Our target is a translation elongation factor-like protein: MEEEQAQKDFGEEVGKVTHFFANINVAVIKLTEGELEDGDTIRIKGATTDFEQDVKSMQIDHEDIEKAEKGQEFGMKVKDRVRKHDKVYKT

We start from this 89-residue minibinder: SLRRILRIVRRELERMFAGMTNEEIERWNERRTERFDRLMDRLREAVERRREAGADPEEVDAQQEAANQLVYFFFLVWIIVKEIIFKRQ

Computed backbone of the complex, before any changes:
């Protein structure tokens, strides 16, 4: 019941946070379902985390990418602190 | 250049990983990342203590920026490791 309601309220779950580099505010996100592109809006939500932001500057290797593929982990600058295992929803 | 350095790093990582499973690579990366995170937390705290003690703001800011550059380089290598794992799946 609560899990269903959370999914409805937040959009499609597309990934999860796998690491956070606090000095530079970069989250590492693994895309687990669906697709994510520059310009999409995401919500990052966990026990201590709940905020929305636009997708910009997804980074793999040392280059920006415009689209992430399922299974990839990429870096993204985030506006607030995130925790490992926080969920990422495409809204 | 940074691009050339990262290309060399990637090649050396691939050589090291050739005898390792993806699980072993993940564990190695987790252990090194945990140690690095702890060291950077201690450095950030030390820099903040210097600021609170009234050290020269320009020197303290330069120290913080140097730490941020180290973290950024570590992040870039971290992502290379993850991309190597992804391509081996």
């Amino acid at each position: 019941m609560e899990e269903e309601q959370a999914q409805k309220d937040f959009g499609e779950e597309v990934g999860k946070v796998t690491h956070f580099f606090a000095n530079i505010n970069v989250a590492v996100i693994k895309l687990t379902e669906g697709e994510l592109e520059d310009g999409d809006t995401i919500r990052i939500k966990g026990a201590t985390t709940d905020f929305e932001q636009d997708v910009k500057s997804m980074q793999i290797d040392h280059e920006d990418i415009e689209k992430a593929e399922k299974g990839q982990e990429f870096g993204m600058k985030v506006k607030d602190r995130v925790r490992k295992h926080d969920k990422v929803y495409k809204t | 250049s940074l691009r050339r350095i990262l290309r060399i790093v990637r090649r050396e990582l691939e050589r090291m990983f050739a005898g390792m499973t993806n699980e072993e690579i993940e564990r190695w990366n987790e252990r090194r990342t945990e140690r690095f995170d702890r060291l950077m937390d201690r450095l950030r705290e030390a820099v903040e203590r210097r600021r609170e003690a009234g050290a020269d703001p320009e020197e303290v800011d330069a120290q913080q920026e140097a730490a941020n550059q180290l973290v950024y380089f570590f992040f870039l290598v971290w992502i290379i490791v993850k991309e190597i794992i992804f391509k081996r799946q």

On the target, the site spans strands carrying H19, F21, V26, V28 and G71 to G75, along with loops carrying N23, I24 and Q59 to H62. The binder meets it mainly through helix 3. Everything we say about binding is inferred from predicted structures, and nothing is measured. We compare each design with the best so far, which we call the template.

## Design 1: F75E

The predicted outcome of F75E is a large loss in target engagement. The phenylalanine, on helix 3, nestles among target F21, V26, V28, Q59 and G75. With glutamate, the binder cannot be placed reliably, probably because this largely hydrophobic patch is a costly place to bury a charge.

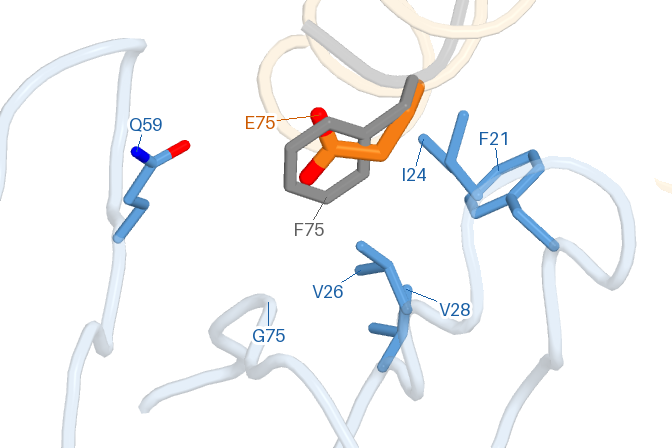
F75E, with the old side chain in gray, the new in orange, and target F21, I24, V26, V28, Q59 and G75 in blue. Here and below, any dashes link polar atoms that lie close in one sampled model; a bond that most other predictions lack is treated as absent in the text.

## Design 2: F86Q

After F86Q, the binder is predicted to bind more loosely. Near the end of helix 3, the ring rests against target G71 and Q72, while glutamine finds no lasting partner. Glycine leaves the backbone exposed, which may suit a flat ring.

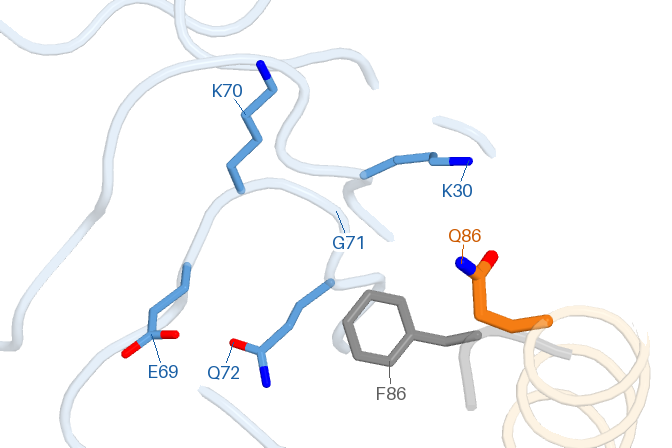
F86Q beside target K70, G71 and Q72.

## Design 3: R44N

Predicted engagement of the target intensifies greatly with R44N, which becomes our template. Both side chains hydrogen-bond from helix 2 to target N23, but the shorter asparagine may give up less freedom to do so. Binder F75 also gains contact with target I24.

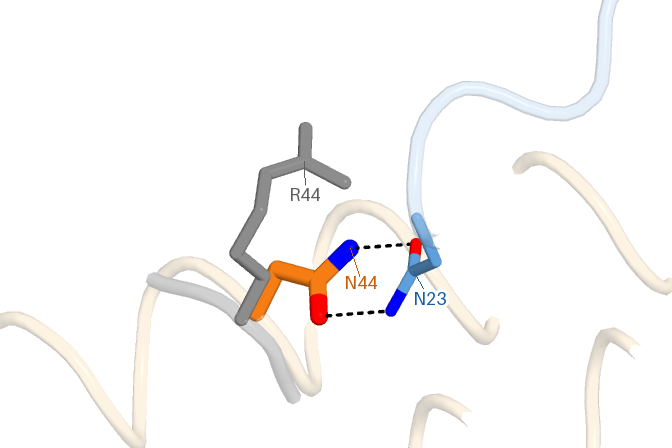
R44N beside target N23.

## Design 4: N44H

Note that N44H is expected to weaken the complex considerably. The hydrogen bond to target N23 disappears, perhaps because the bulkier ring cannot line up as the amide does. Binder F75 also loses touch with target I24 and Q59. We keep asparagine.

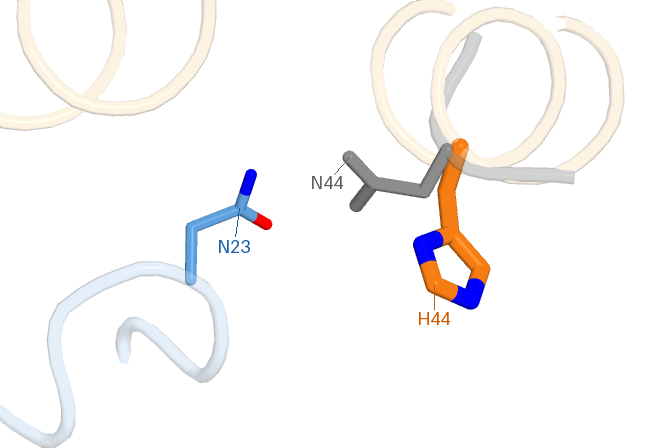
N44H beside target N23.

## Design 5: F74I

Once we consider F74I, binding is expected to stay about level with the template. The binder's ring on helix 3 leans against target F21, whereas isoleucine only grazes it. That contact appears to contribute little, and the template stays.

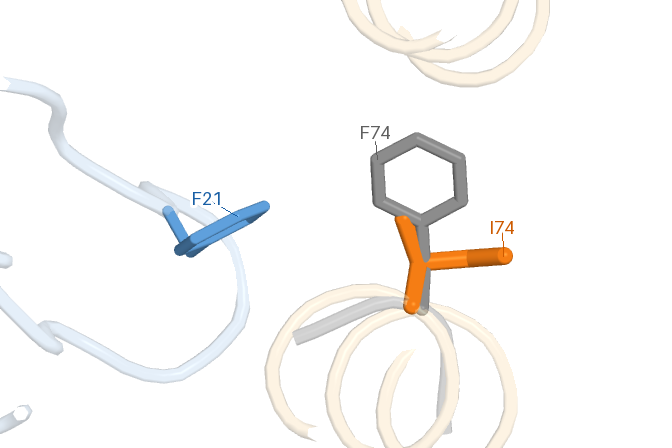
Binder F74I beside target F21.

## Design 6: K82R

Think of K82R as roughly neutral for predicted binding. Both side chains reach from helix 3 to lie against target E73 and form a salt bridge, so either positive group seems to serve. We keep lysine.

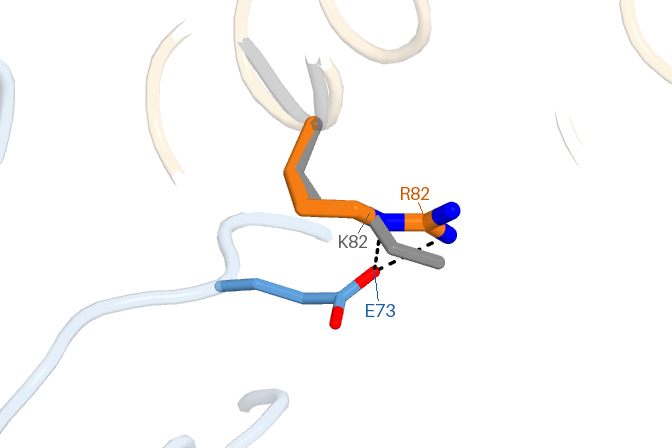
K82R beside target E73.

## Design 7: N44L

The computed outcome of N44L is a large loss in engagement. Leucine is close to asparagine in size and still touches target N23, but its side chain cannot hydrogen-bond. This suggests the position needs polarity as well as fit, and asparagine stays.

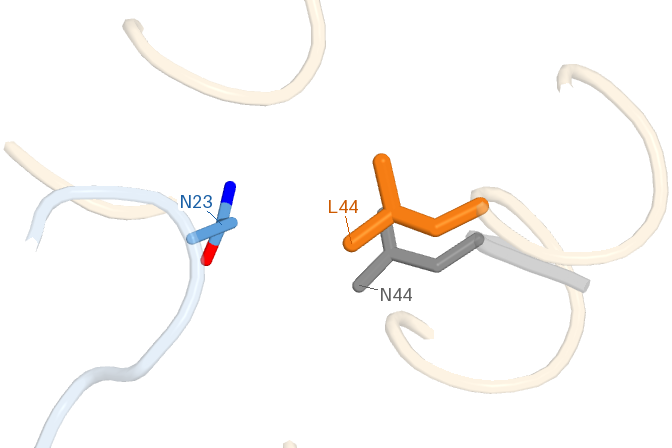
N44L beside target N23.

## Design 8: I79R

After I79R, the binder is expected to bind far more loosely. Isoleucine, on helix 3, sits against target V28, I60 and F74. Of these, arginine retains only I60, adding a hydrogen bond to the backbone of target E73. That bond apparently cannot repay the lost hydrophobic packing.

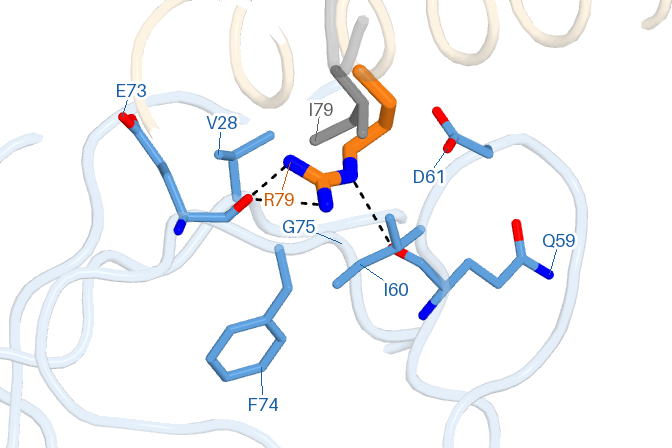
I79R among target V28, I60, E73 and F74.

## Design 9: N68E

Modelled engagement by the N68E variant wanes. Asparagine, on helix 3, both touches target N23 and hydrogen-bonds to it. Glutamate stays in contact but loses the bond, plausibly because a carboxylate lacks the amide's ability to donate one.

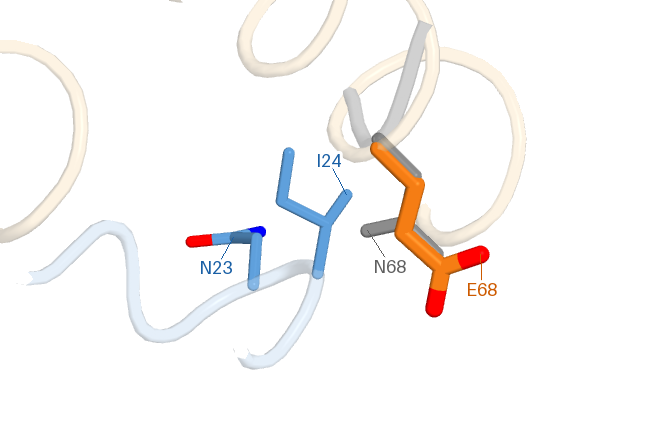
N68E beside target N23 and I24.

## Design 10: E83T

Note that E83T is expected to strengthen the complex, so it joins R44N in the template. Glutamate, on helix 3, rests against target I60 but brings its negative charge close to target D61. Threonine only brushes both, so the gain probably comes from relieving repulsion.

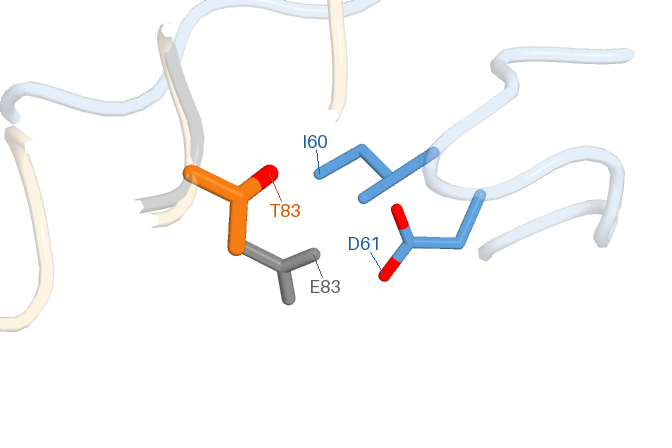
E83T beside target I60 and D61.

## Design 11: T83Y

With T83Y, binding is expected to decrease relative to the template. Tyrosine makes fuller contact with target I60, and binder I80 now meets target D61. These added contacts do not explain the loss, though the ring may be too bulky beside this loop.

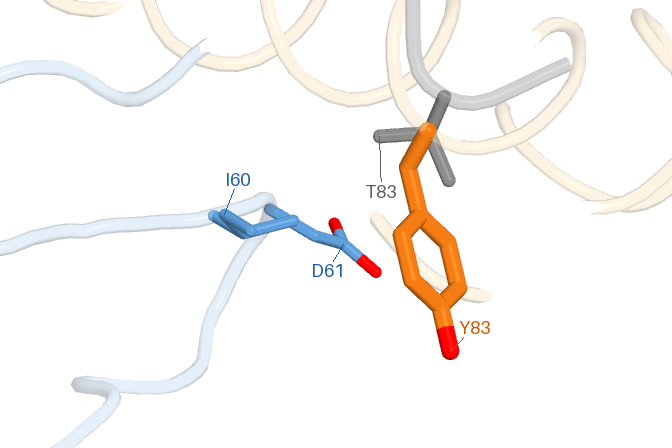
T83Y beside target I60 and D61.

## Design 12: I79Y

Think of I79Y as a major downgrade to predicted binding. Tyrosine touches target I60, D61 and E73, hydrogen-bonding to the E73 backbone, but gives up target V28 and F74. Like arginine, it seems too large and polar for the space isoleucine fills.

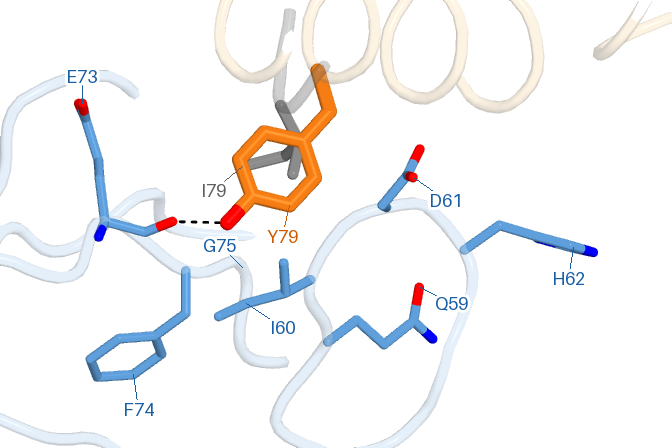
I79Y among target I60, D61, E73 and F74.

## Design 13: F86Y

The predicted outcome of F86Y is essentially no change in engagement. Tyrosine covers target G71 and Q72 just as phenylalanine does. Set beside the glutamine result, this suggests that the ring is what matters. We keep phenylalanine.

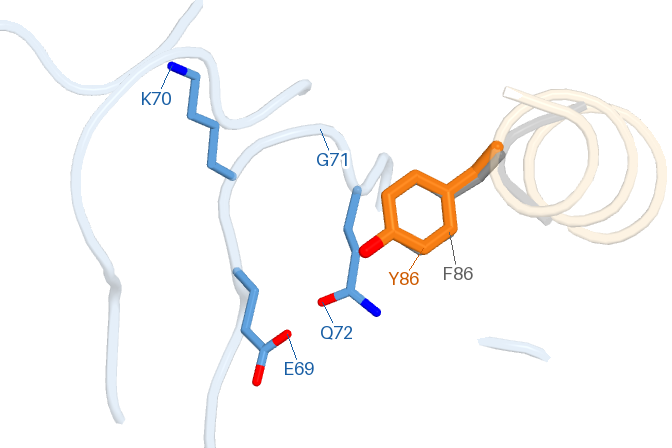
F86Y beside target E69, K70, G71 and Q72.

## Design 14: W78Y

After W78Y, the binder is predicted to bind tighter, and we carry this substitution forward. Tryptophan, on helix 3, spans target H19, F21 and V28, while tyrosine keeps just F21 and V28. The smaller ring may settle more comfortably, but the contacts alone do not explain the gain.

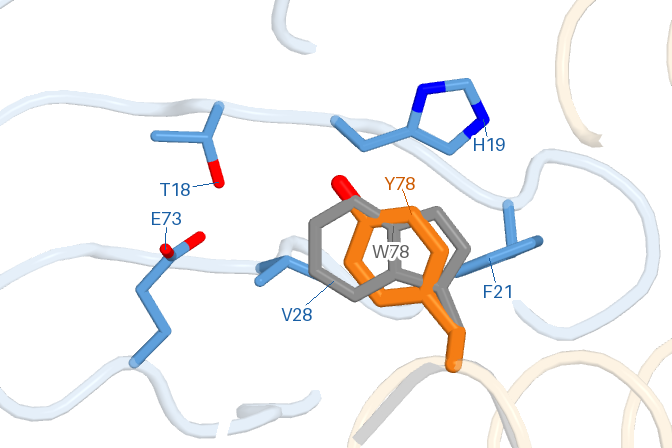
W78Y beside target H19, F21 and V28.

## Design 15: T83N

Predicted engagement by the T83N variant persists about unchanged. Asparagine meets target I60 and D61 more fully than threonine, with no evident benefit. Being small and uncharged appears to be enough here, and threonine stays.

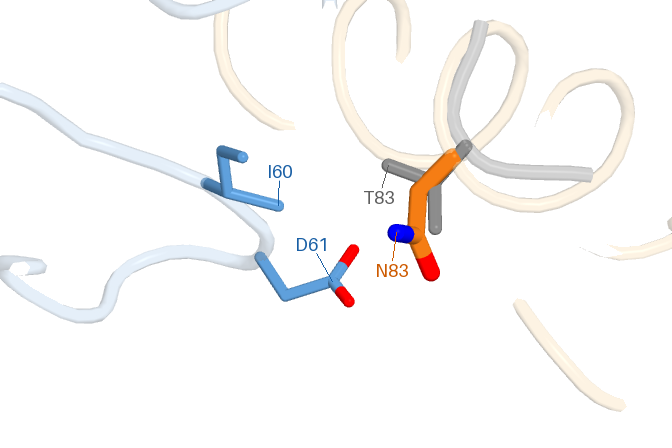
T83N beside target I60 and D61.

## Design 16: Y78R

Note that Y78R is expected to weaken the complex. Arginine keeps target F21 and reaches H19 but lets go of V28. A flexible, charged chain is probably a poorer cover for this hydrophobic surface than a ring.

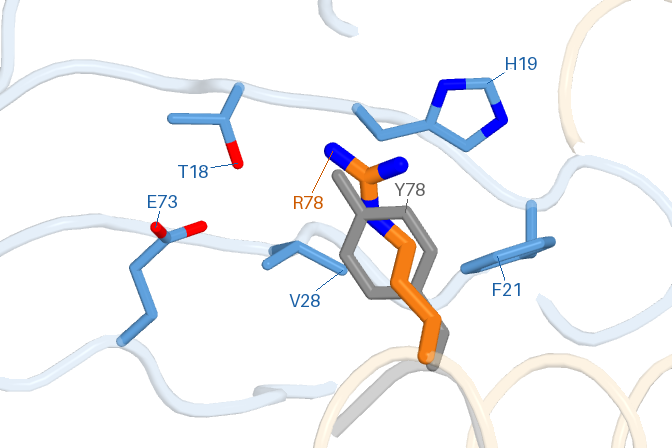
Y78R beside target H19, F21 and V28.

## Design 17: V71T

With V71T, binding is expected to stay about level with the template. Like valine, threonine on helix 3 touches target F21, N23 and I24. It gains a hydrogen bond to N23 while binder N68 loses its own, so the two changes may cancel. We keep valine.

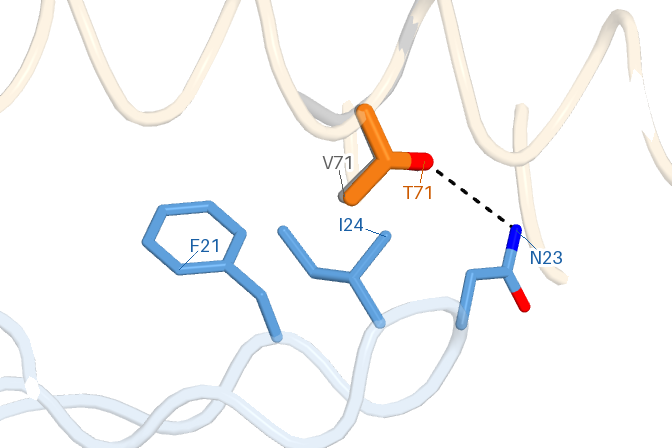
V71T beside target F21, N23 and I24.

## What this target wants

The best design overall is R44N+E83T+W78Y, predicted to bind far better than the start: SLRRILRIVRRELERMFAGMTNEEIERWNERRTERFDRLMDRLNEAVERRREAGADPEEVDAQQEAANQLVYFFFLVYIIVKTIIFKRQ

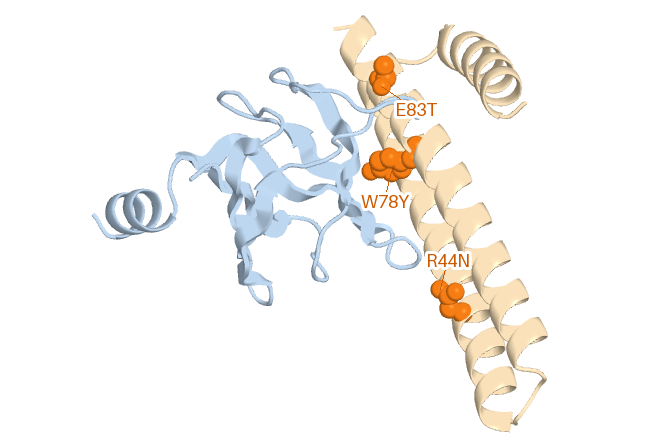
The final complex, with the target in pale blue, the binder in pale orange, and the side chains of R44N+E83T+W78Y as orange spheres.

The predictions favor a hydrophobic face on binder helix 3, laid over target F21, V28 and their neighbors. That means phenylalanine at binder position 75, a compact isoleucine at 79, and tyrosine ahead of tryptophan or arginine at 78. At 86, either phenylalanine or tyrosine covers target G71 and Q72.

Around that face, they favor asparagines at binder positions 44 and 68 to hydrogen-bond with target N23, and a small, neutral residue at 83 beside target D61. There is more latitude at binder position 82, where lysine or arginine pairs with target E73, and at binder positions 71 and 74, which accept threonine and isoleucine respectively.

They disfavor charges within the binder's hydrophobic face, acids at 68 and 83, bulky side chains at 79 and 83, and larger or nonpolar replacements for asparagine at 44. In these models, matching a side chain's size and chemistry to its patch of target matters more than adding contacts.